# Mutations in a nanobody modelled against a twin-arginine translocation pathway signal protein

The target is a twin-arginine translocation pathway signal protein from Pseudomonadota, or possibly one domain of it.

Target sequence: MPKFVISRRQFCAVAAAAALARPLSAFAKPIQGPSSIEALLERARHALAIHGSRIARDDVIGLVDFGAPSHQPRFHIIELATGRAERVLVAHGRGSDPAHSGWLRSFSNQPGSKASSAGAYLTGALYEGQHGRSRRLIGLDESNSNAEARALVIHAADYVSPAMVTRFGKIGRSEGCLAVAAADRETVLDRLGPGRLIYVDKA

Starting nanobody, numbered sequentially like the target: QVQLVESGGGLVRTGGSLRLSCAASGSDGVIVSVKWYRQAPGLQREWIATIYFDGTTEYASSVEGRFTGSRENEETVYLYLNNLEPEDTAVYYCEVSSFFDDDRYWGQGTQVTVSS

Co-folded model of the target and the binder:
Amino acid sequence: MPKFVISRRQFCAVAAAAALARPLSAFAKPIQGPSSIEALLERARHALAIHGSRIARDDVIGLVDFGAPSHQPRFHIIELATGRAERVLVAHGRGSDPAHSGWLRSFSNQPGSKASSAGAYLTGALYEGQHGRSRRLIGLDESNSNAEARALVIHAADYVSPAMVTRFGKIGRSEGCLAVAAADRETVLDRLGPGRLIYVDKA
Amino acid sequence: QVQLVESGGGLVRTGGSLRLSCAASGSDGVIVSVKWYRQAPGLQREWIATIYFDGTTEYASSVEGRFTGSRENEETVYLYLNNLEPEDTAVYYCEVSSFFDDDRYWGQGTQVTVSS
């Protein structure tokens, strides 16, 4: 899996430029901010601070960037002390992408929506279900408070693989679970054991 | 939605061979993976083989070396049953994973009967 190290210098330089932006309708993109992954990591660190009493292990976290298309490895497993990251494919919920464009369009916490929900998740116990070995997810934020009621888990799915990316330019969709490739399941479940943070958002 | 048809079962003597077919159709008739199961009378359904999208395969130890799965195309997968024994007598089912939803699809099964 490719590794990615997030630069603090990159973050600082971009932040200094933001005050001069002038928003215009149908216009140029906002002025330069931190990279999408650096912005999400900052939000994840904030989530660690807020939920610190519930998150027992903070050396390795998961970070899911649903601003990236499904064909990109967008589930980051990050060692916080070093910034070293592993990246794997992860599906979003079909309710978040009804057209199956490969791009998440919206989040939802509603039971029955089949959508991904944004926010901080606490990893729970292993669970043997219809998708095999799975890790339970507990929603820590209002935006994902129904995670347990919705039975959201990390699981493997055969519609998540490099072969799907090659054939379709996108992967399949879950019903809101974090579905990963079978080849990546054991690594993800091992690195993101119980008591850890997985932060899900889009920049 | 995916519709499945298993076929290719029948009566065969010990040592004989059959080719089972799992064919998907419907608006989303792309087979991502096929899992073959069998169920003998009075027994639980037993997983026997998986054929993945890229054509790679896994087998249960009870059939490894005798059964071979192969992908014909995105809609059709075969399971070749060789060197059949009476203990292989069962209804054989395919379960299909689709690209377009997270549901599992099953056919009605095809009977394999191996006579001594």

All structures and binding outcomes below are predicted by computation, and none comes from a laboratory assay.

1. D101H+R104I, in CDR3 of the starting nanobody, greatly reduces predicted binding. D101 only grazes target R94 and Y159, H101 grazes just R94, and position 104 has no stable contact in either form. The losses lie elsewhere in the nanobody: the K35 salt bridge to target D158, the F100 backbone hydrogen bond to target R173 and the D102 hydrogen bond to target Y159. The pair may unsettle the loop, but their effects cannot be separated. The starting design remains the baseline.

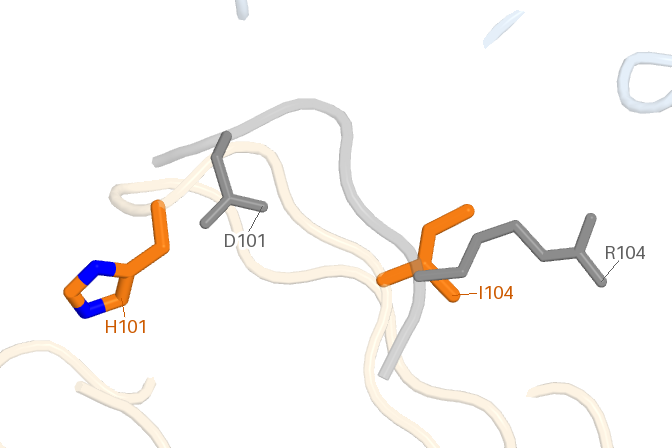
D101H+R104I with the old nanobody laid onto the new pose, old side chains in gray and new ones in orange; target residues, blue in the close-ups, are too distant to be drawn here. Here and below, any dashes link polar atoms that lie close in one sampled model; the text follows the consensus of the predictions, so the two can differ.

2. D102P in CDR3 is predicted to be severely damaging. The aspartate hydrogen-bonds to target Y159 and lies against both that residue and target E175. Proline instead touches target R94, and nanobody K35 again loses its salt bridge. Proline has no polar side chain and restricts the backbone, either of which could explain the result.

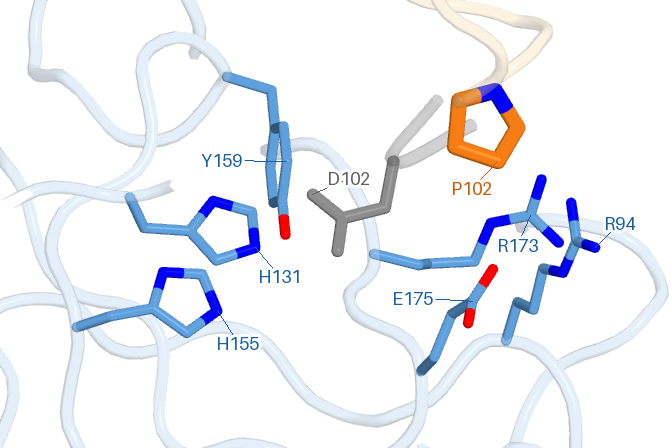
D102P with target R94, H131, H155, Y159, R173 and E175.

3. G29S+F100Y is more likely to bind, by the model, and becomes the baseline. Position 29 in CDR1 makes no lasting contact as glycine or serine. In CDR3, Y100 keeps the backbone hydrogen bond that F100 makes to target R173. The contacts do not explain the gain, and neither mutation can be credited alone.

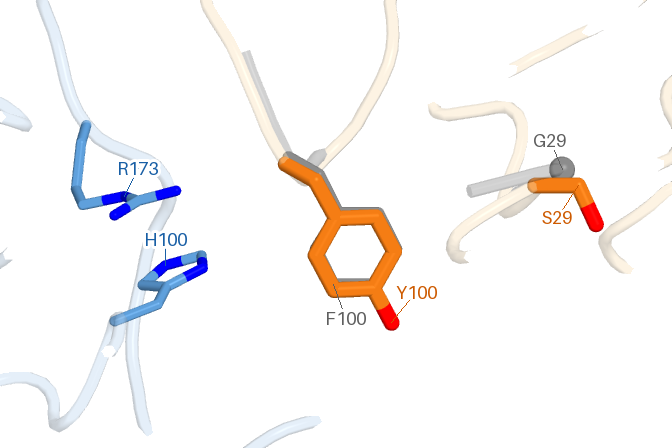
G29S+F100Y with target H100 and R173.

4. With V32A+Y52R, predicted binding is improved, and both mutations are carried forward. In CDR1, the smaller A32 gives up the valine's contact with target M164 but still rests against D158 and Y159 in a target loop. In CDR2, R52 keeps the tyrosine's contact with target D158 and adds a salt bridge to it. Nanobody D101 also gains a salt bridge to target R94, and nanobody D102 is no longer close to the like charge of target E175. Better charge pairing is a plausible cause, although neither mutation is tested alone.

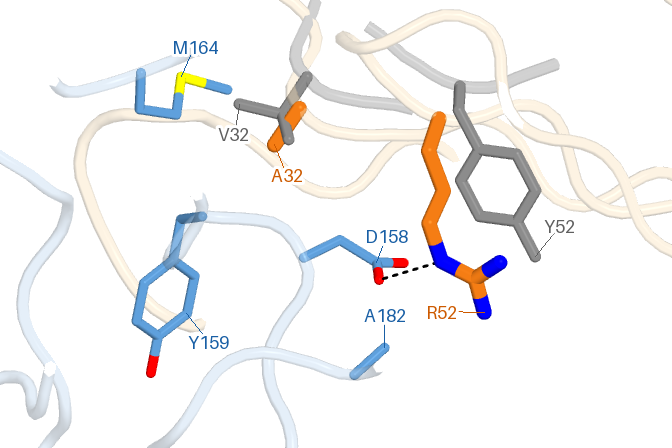
V32A+Y52R with target D158, Y159, M164 and A182.

5. F53L in CDR2 makes the nanobody much less likely to bind, by the model. The phenylalanine covers a helical patch of the target formed by A163, M164, R167 and F168, whereas leucine reaches only M164. Both side chains are hydrophobic, so the patch appears to need the length and flat face of the ring as well.

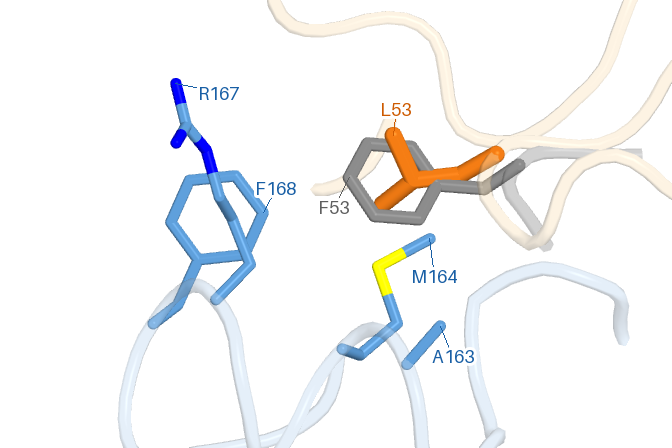
F53L with target A163, M164, R167 and F168.

6. A32N+R52I sharply reduces predicted binding. The model cannot place this mutant reliably, so its contacts are unknown. In the baseline, A32 sits against target D158 and Y159, and R52 pairs with the charge of D158. Isoleucine cannot form that salt bridge, and asparagine is larger and more polar than alanine, so either mutation could be responsible.

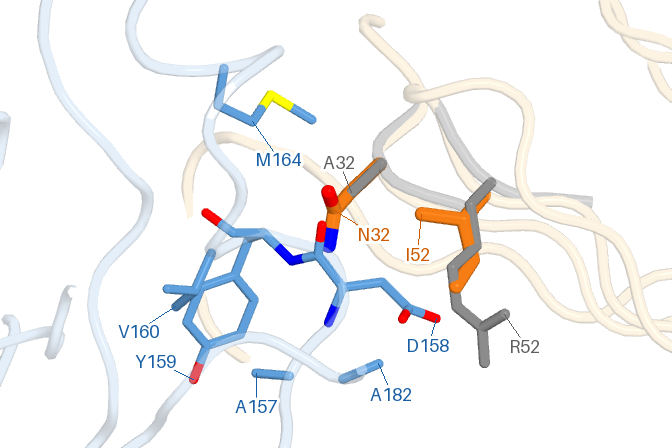
A32N+R52I laid onto the baseline pose, with target A157, D158, Y159, V160, M164 and A182.

7. The mutant F53L+D102Y is far less likely to bind, by the model, and also yields no trustworthy structure. It replaces the ring that covers the target helix, along with an aspartate that hydrogen-bonds to target H131 and Y159 in the baseline. F53L already causes a large predicted loss alone, so the cost of D102Y is uncertain.

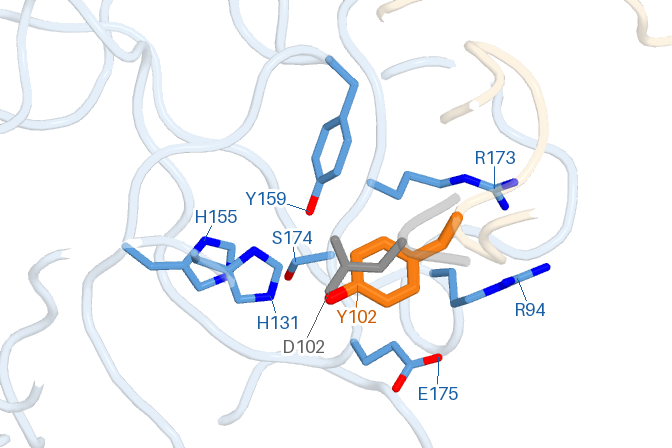
D102Y with target R94, H131, H155, Y159, R173, S174 and E175.

8. S98T in CDR3 is predicted to be advantageous and joins the baseline. Serine and threonine both make only glancing contact with target Y159, but nanobody D103 gains a salt bridge to target R94. Threonine branches next to the backbone and has fewer conformations available, so it may help indirectly by setting the shape of the loop.

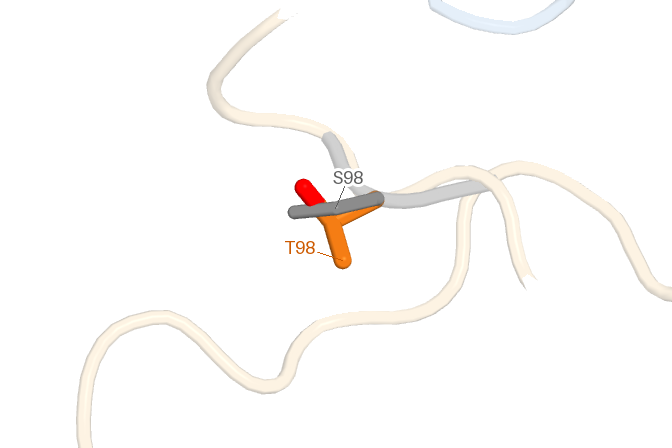
S98T, with no target residue near enough to be drawn.

9. Predicted binding is greatly reduced by F53Q. Glutamine keeps none of the ring's contacts with the target helix, and the nanobody shifts position. Its A32 leaves target D158 and Y159, and its S33 loses a hydrogen bond to D158. Nanobody D28 gains a hydrogen bond to target H100 and a salt bridge to target K170, but these do not compensate. Together with F53L, this suggests that the aromatic ring anchors the pose.

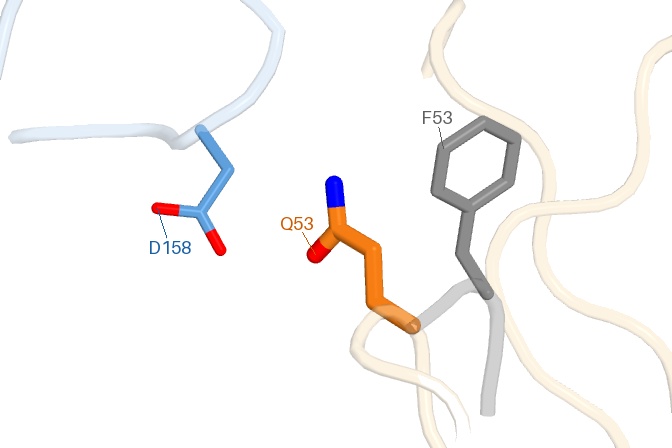
F53Q with target D158, the old nanobody laid onto the new pose.

10. I31V+Y100W is predicted to be damaging. Position 31 in CDR1 only brushes target M164 with either side chain. W100 retains the backbone hydrogen bond to target R173, and its larger ring adds a contact with target H100. The contacts offer no reason for the loss, which could come from either mutation.

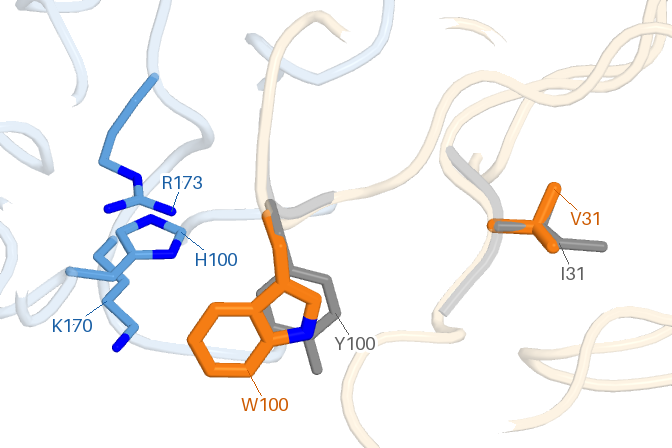
I31V+Y100W with target H100, K170 and R173.

11. V34A+T98S is less likely to bind, by the model. Position 34 in CDR1 has no persistent target contact before or after, and position 98 remains at the fringe of target Y159. Nanobody F99 gains a contact with target G172, which does not explain a decline. Because T98S undoes the gain of mutant 8, it is the likelier cause.

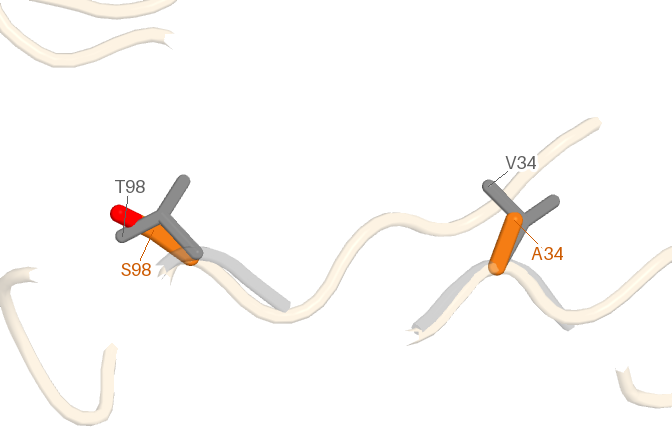
V34A+T98S, with no target residue within drawing distance.

12. A32L+T98Y produces a large reduction in predicted binding. Leucine adds target M164 to the alanine's contacts with D158 and Y159, while Y98 loses even the threonine's light contact with Y159. The nanobody moves, and its V30 leaves target F168. The R52 salt bridge to target D158 and the Y100 backbone hydrogen bond to target R173 also break. Added bulk at one or both positions probably displaces the loops.

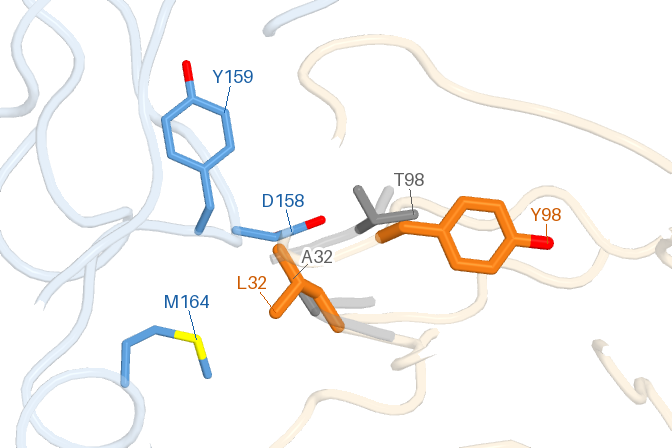
A32L+T98Y with target D158, Y159 and M164.

13. A32Y is predicted to be highly damaging. Like leucine, tyrosine reaches target M164 as well as D158 and Y159. Nanobody K35 forms a salt bridge to target D158, and nanobody E74 and Y100 gain contacts with target R167 and F168, respectively. However, Y100 loses its backbone hydrogen bond to target R173, and nanobody D101 loses both contact and charge pairing with target R94. A large residue at position 32 appears to keep CDR3 from seating as it does in the baseline.

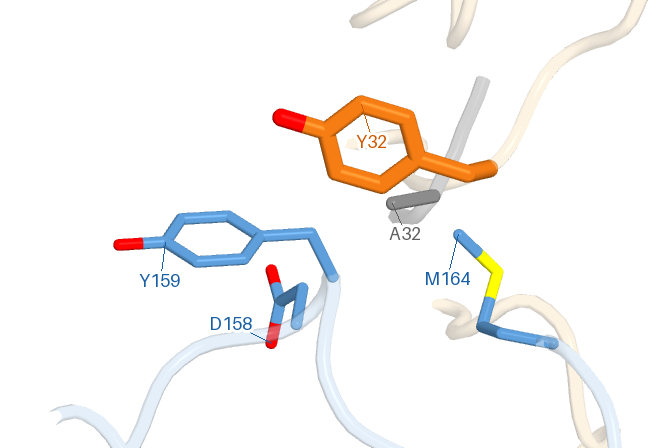
A32Y with target D158, Y159 and M164.

14. V34A+R104T leaves predicted binding essentially unchanged, and the baseline is kept. Position 34 again has no regular contact with the target. T104 loses the arginine's hydrogen bond to target H131, which therefore seems dispensable. Unless the two mutations offset each other, V34A costs little, which supports T98S as the cause of the decline in mutant 11.

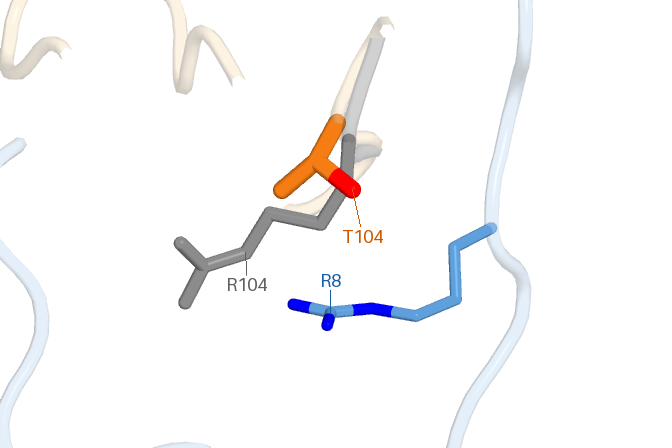
R104T with target R8, the old nanobody laid onto the new pose.

15. F99P in CDR3 reduces predicted binding. The phenylalanine lies among target H100, M164, F168, K170 and I171, where the helix meets neighboring loops. Proline keeps only M164 and F168, and nanobody A32 and R52 lose their close fit against target D158. Nanobody Y100 makes a backbone-to-backbone hydrogen bond with target R173 and nanobody E74 lies against target R167, but nanobody D102 approaches the like charge of target E175. Proline probably fills this largely hydrophobic site too poorly, and may also distort the loop.

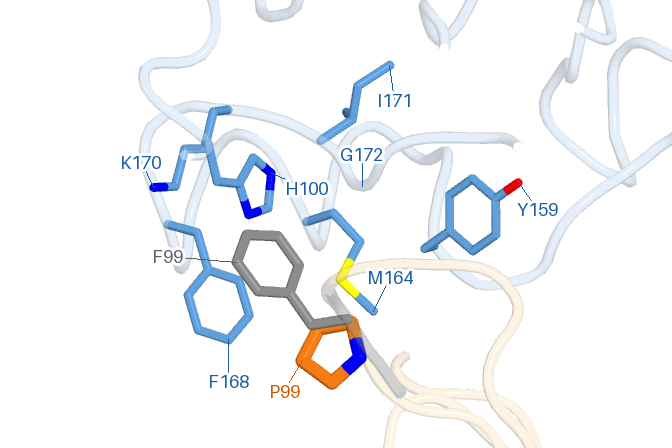
F99P with target H100, Y159, M164, F168, K170, I171 and G172.

16. D101F in CDR3 is predicted to be tolerated, with no clear gain, and is not carried forward. Phenylalanine still lies against target R94, but the salt bridges to that residue from nanobody positions 101 and 103 both disappear. Elsewhere in the nanobody, F99 gains target G172, F53 loses target F168, and D102 comes near target E175. An aromatic ring can interact favorably with arginine, which may make up for the lost charge pairing.

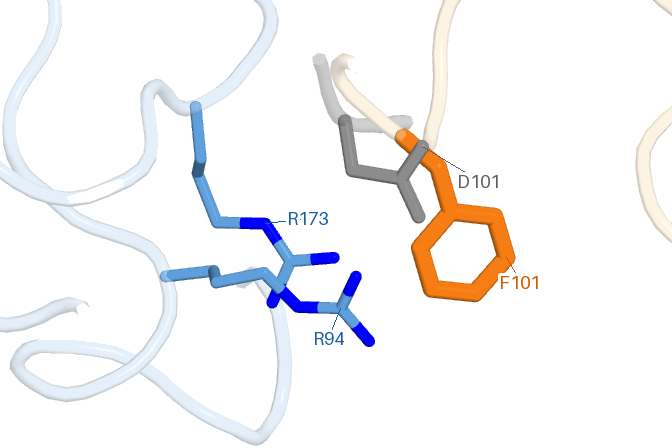
D101F with target R94 and R173.

17. With S97F in CDR3, the nanobody is less likely to bind, by the model. Serine makes marginal contact with target Y159, and phenylalanine makes equally marginal contact with target H131. The ring may crowd its own loop, but the contacts do not establish a cause.

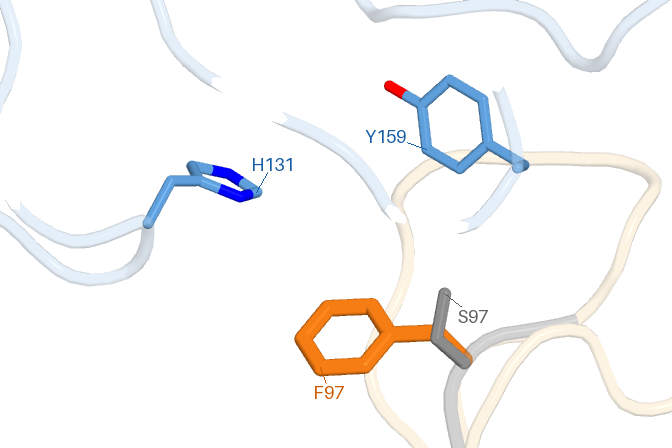
S97F with target H131 and Y159.

18. For F53L+D54Q in CDR2, predicted binding is heavily reduced. L53 again reaches only target M164. Whereas D54 hardly meets target A163, Q54 rests against it and hydrogen-bonds to its backbone and to target S161. Nanobody Y100 gains a backbone-to-backbone hydrogen bond with target R173 and nanobody R104 a hydrogen bond to target Q130, while nanobody A32 loses target Y159. These added polar contacts do not appear to replace the ring at position 53.

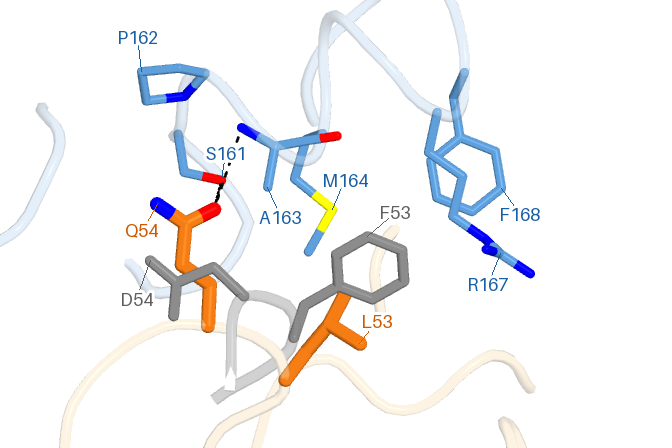
F53L+D54Q with target S161, P162, A163, M164, R167 and F168.

The best design is mutant 8, which carries G29S+V32A+Y52R+S98T+F100Y. By the model, it is much more likely to bind than the starting nanobody, and its interface is predicted with confidence.

Final sequence: QVQLVESGGGLVRTGGSLRLSCAASGSDSVIASVKWYRQAPGLQREWIATIRFDGTTEYASSVEGRFTGSRENEETVYLYLNNLEPEDTAVYYCEVSTFYDDDRYWGQGTQVTVSS

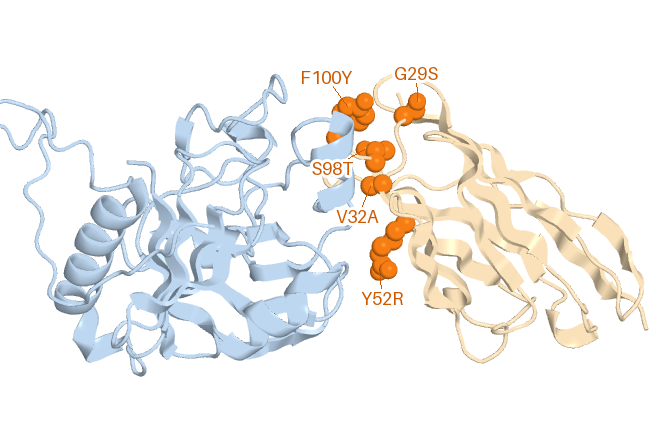
The final complex, with the target in pale blue, the nanobody in pale orange and the side chains that differ from the start as orange spheres.

The predictions favor a nanobody with aromatic side chains at positions 53 and 99. F53 covers the target helix at A163, M164, R167 and F168, and F99 fills the adjacent site extending to target H100, K170 and I171. Nanobody V30 adds contact with target F168, and framework residue E74 forms a salt bridge to target R167. Around target D158 and Y159, the favored arrangement is a small residue at nanobody position 32, a hydrogen bond from S33 and a positive charge at 52, although A32 and R52 are supported as a pair.

In CDR3, the predictions favor threonine at 98, a backbone hydrogen bond from position 100 to target R173, and an aspartate at 102 that hydrogen-bonds to target H131 and Y159. The salt bridges from nanobody D101 and D103 to target R94, and the hydrogen bond from nanobody R104 to target H131, can be lost at little predicted cost. The changes to avoid are leucine or glutamine at 53, bulky residues at 32 or 97, and proline at 99 or 102. Extra contacts do not improve predicted binding in the mutants that give up these central interactions.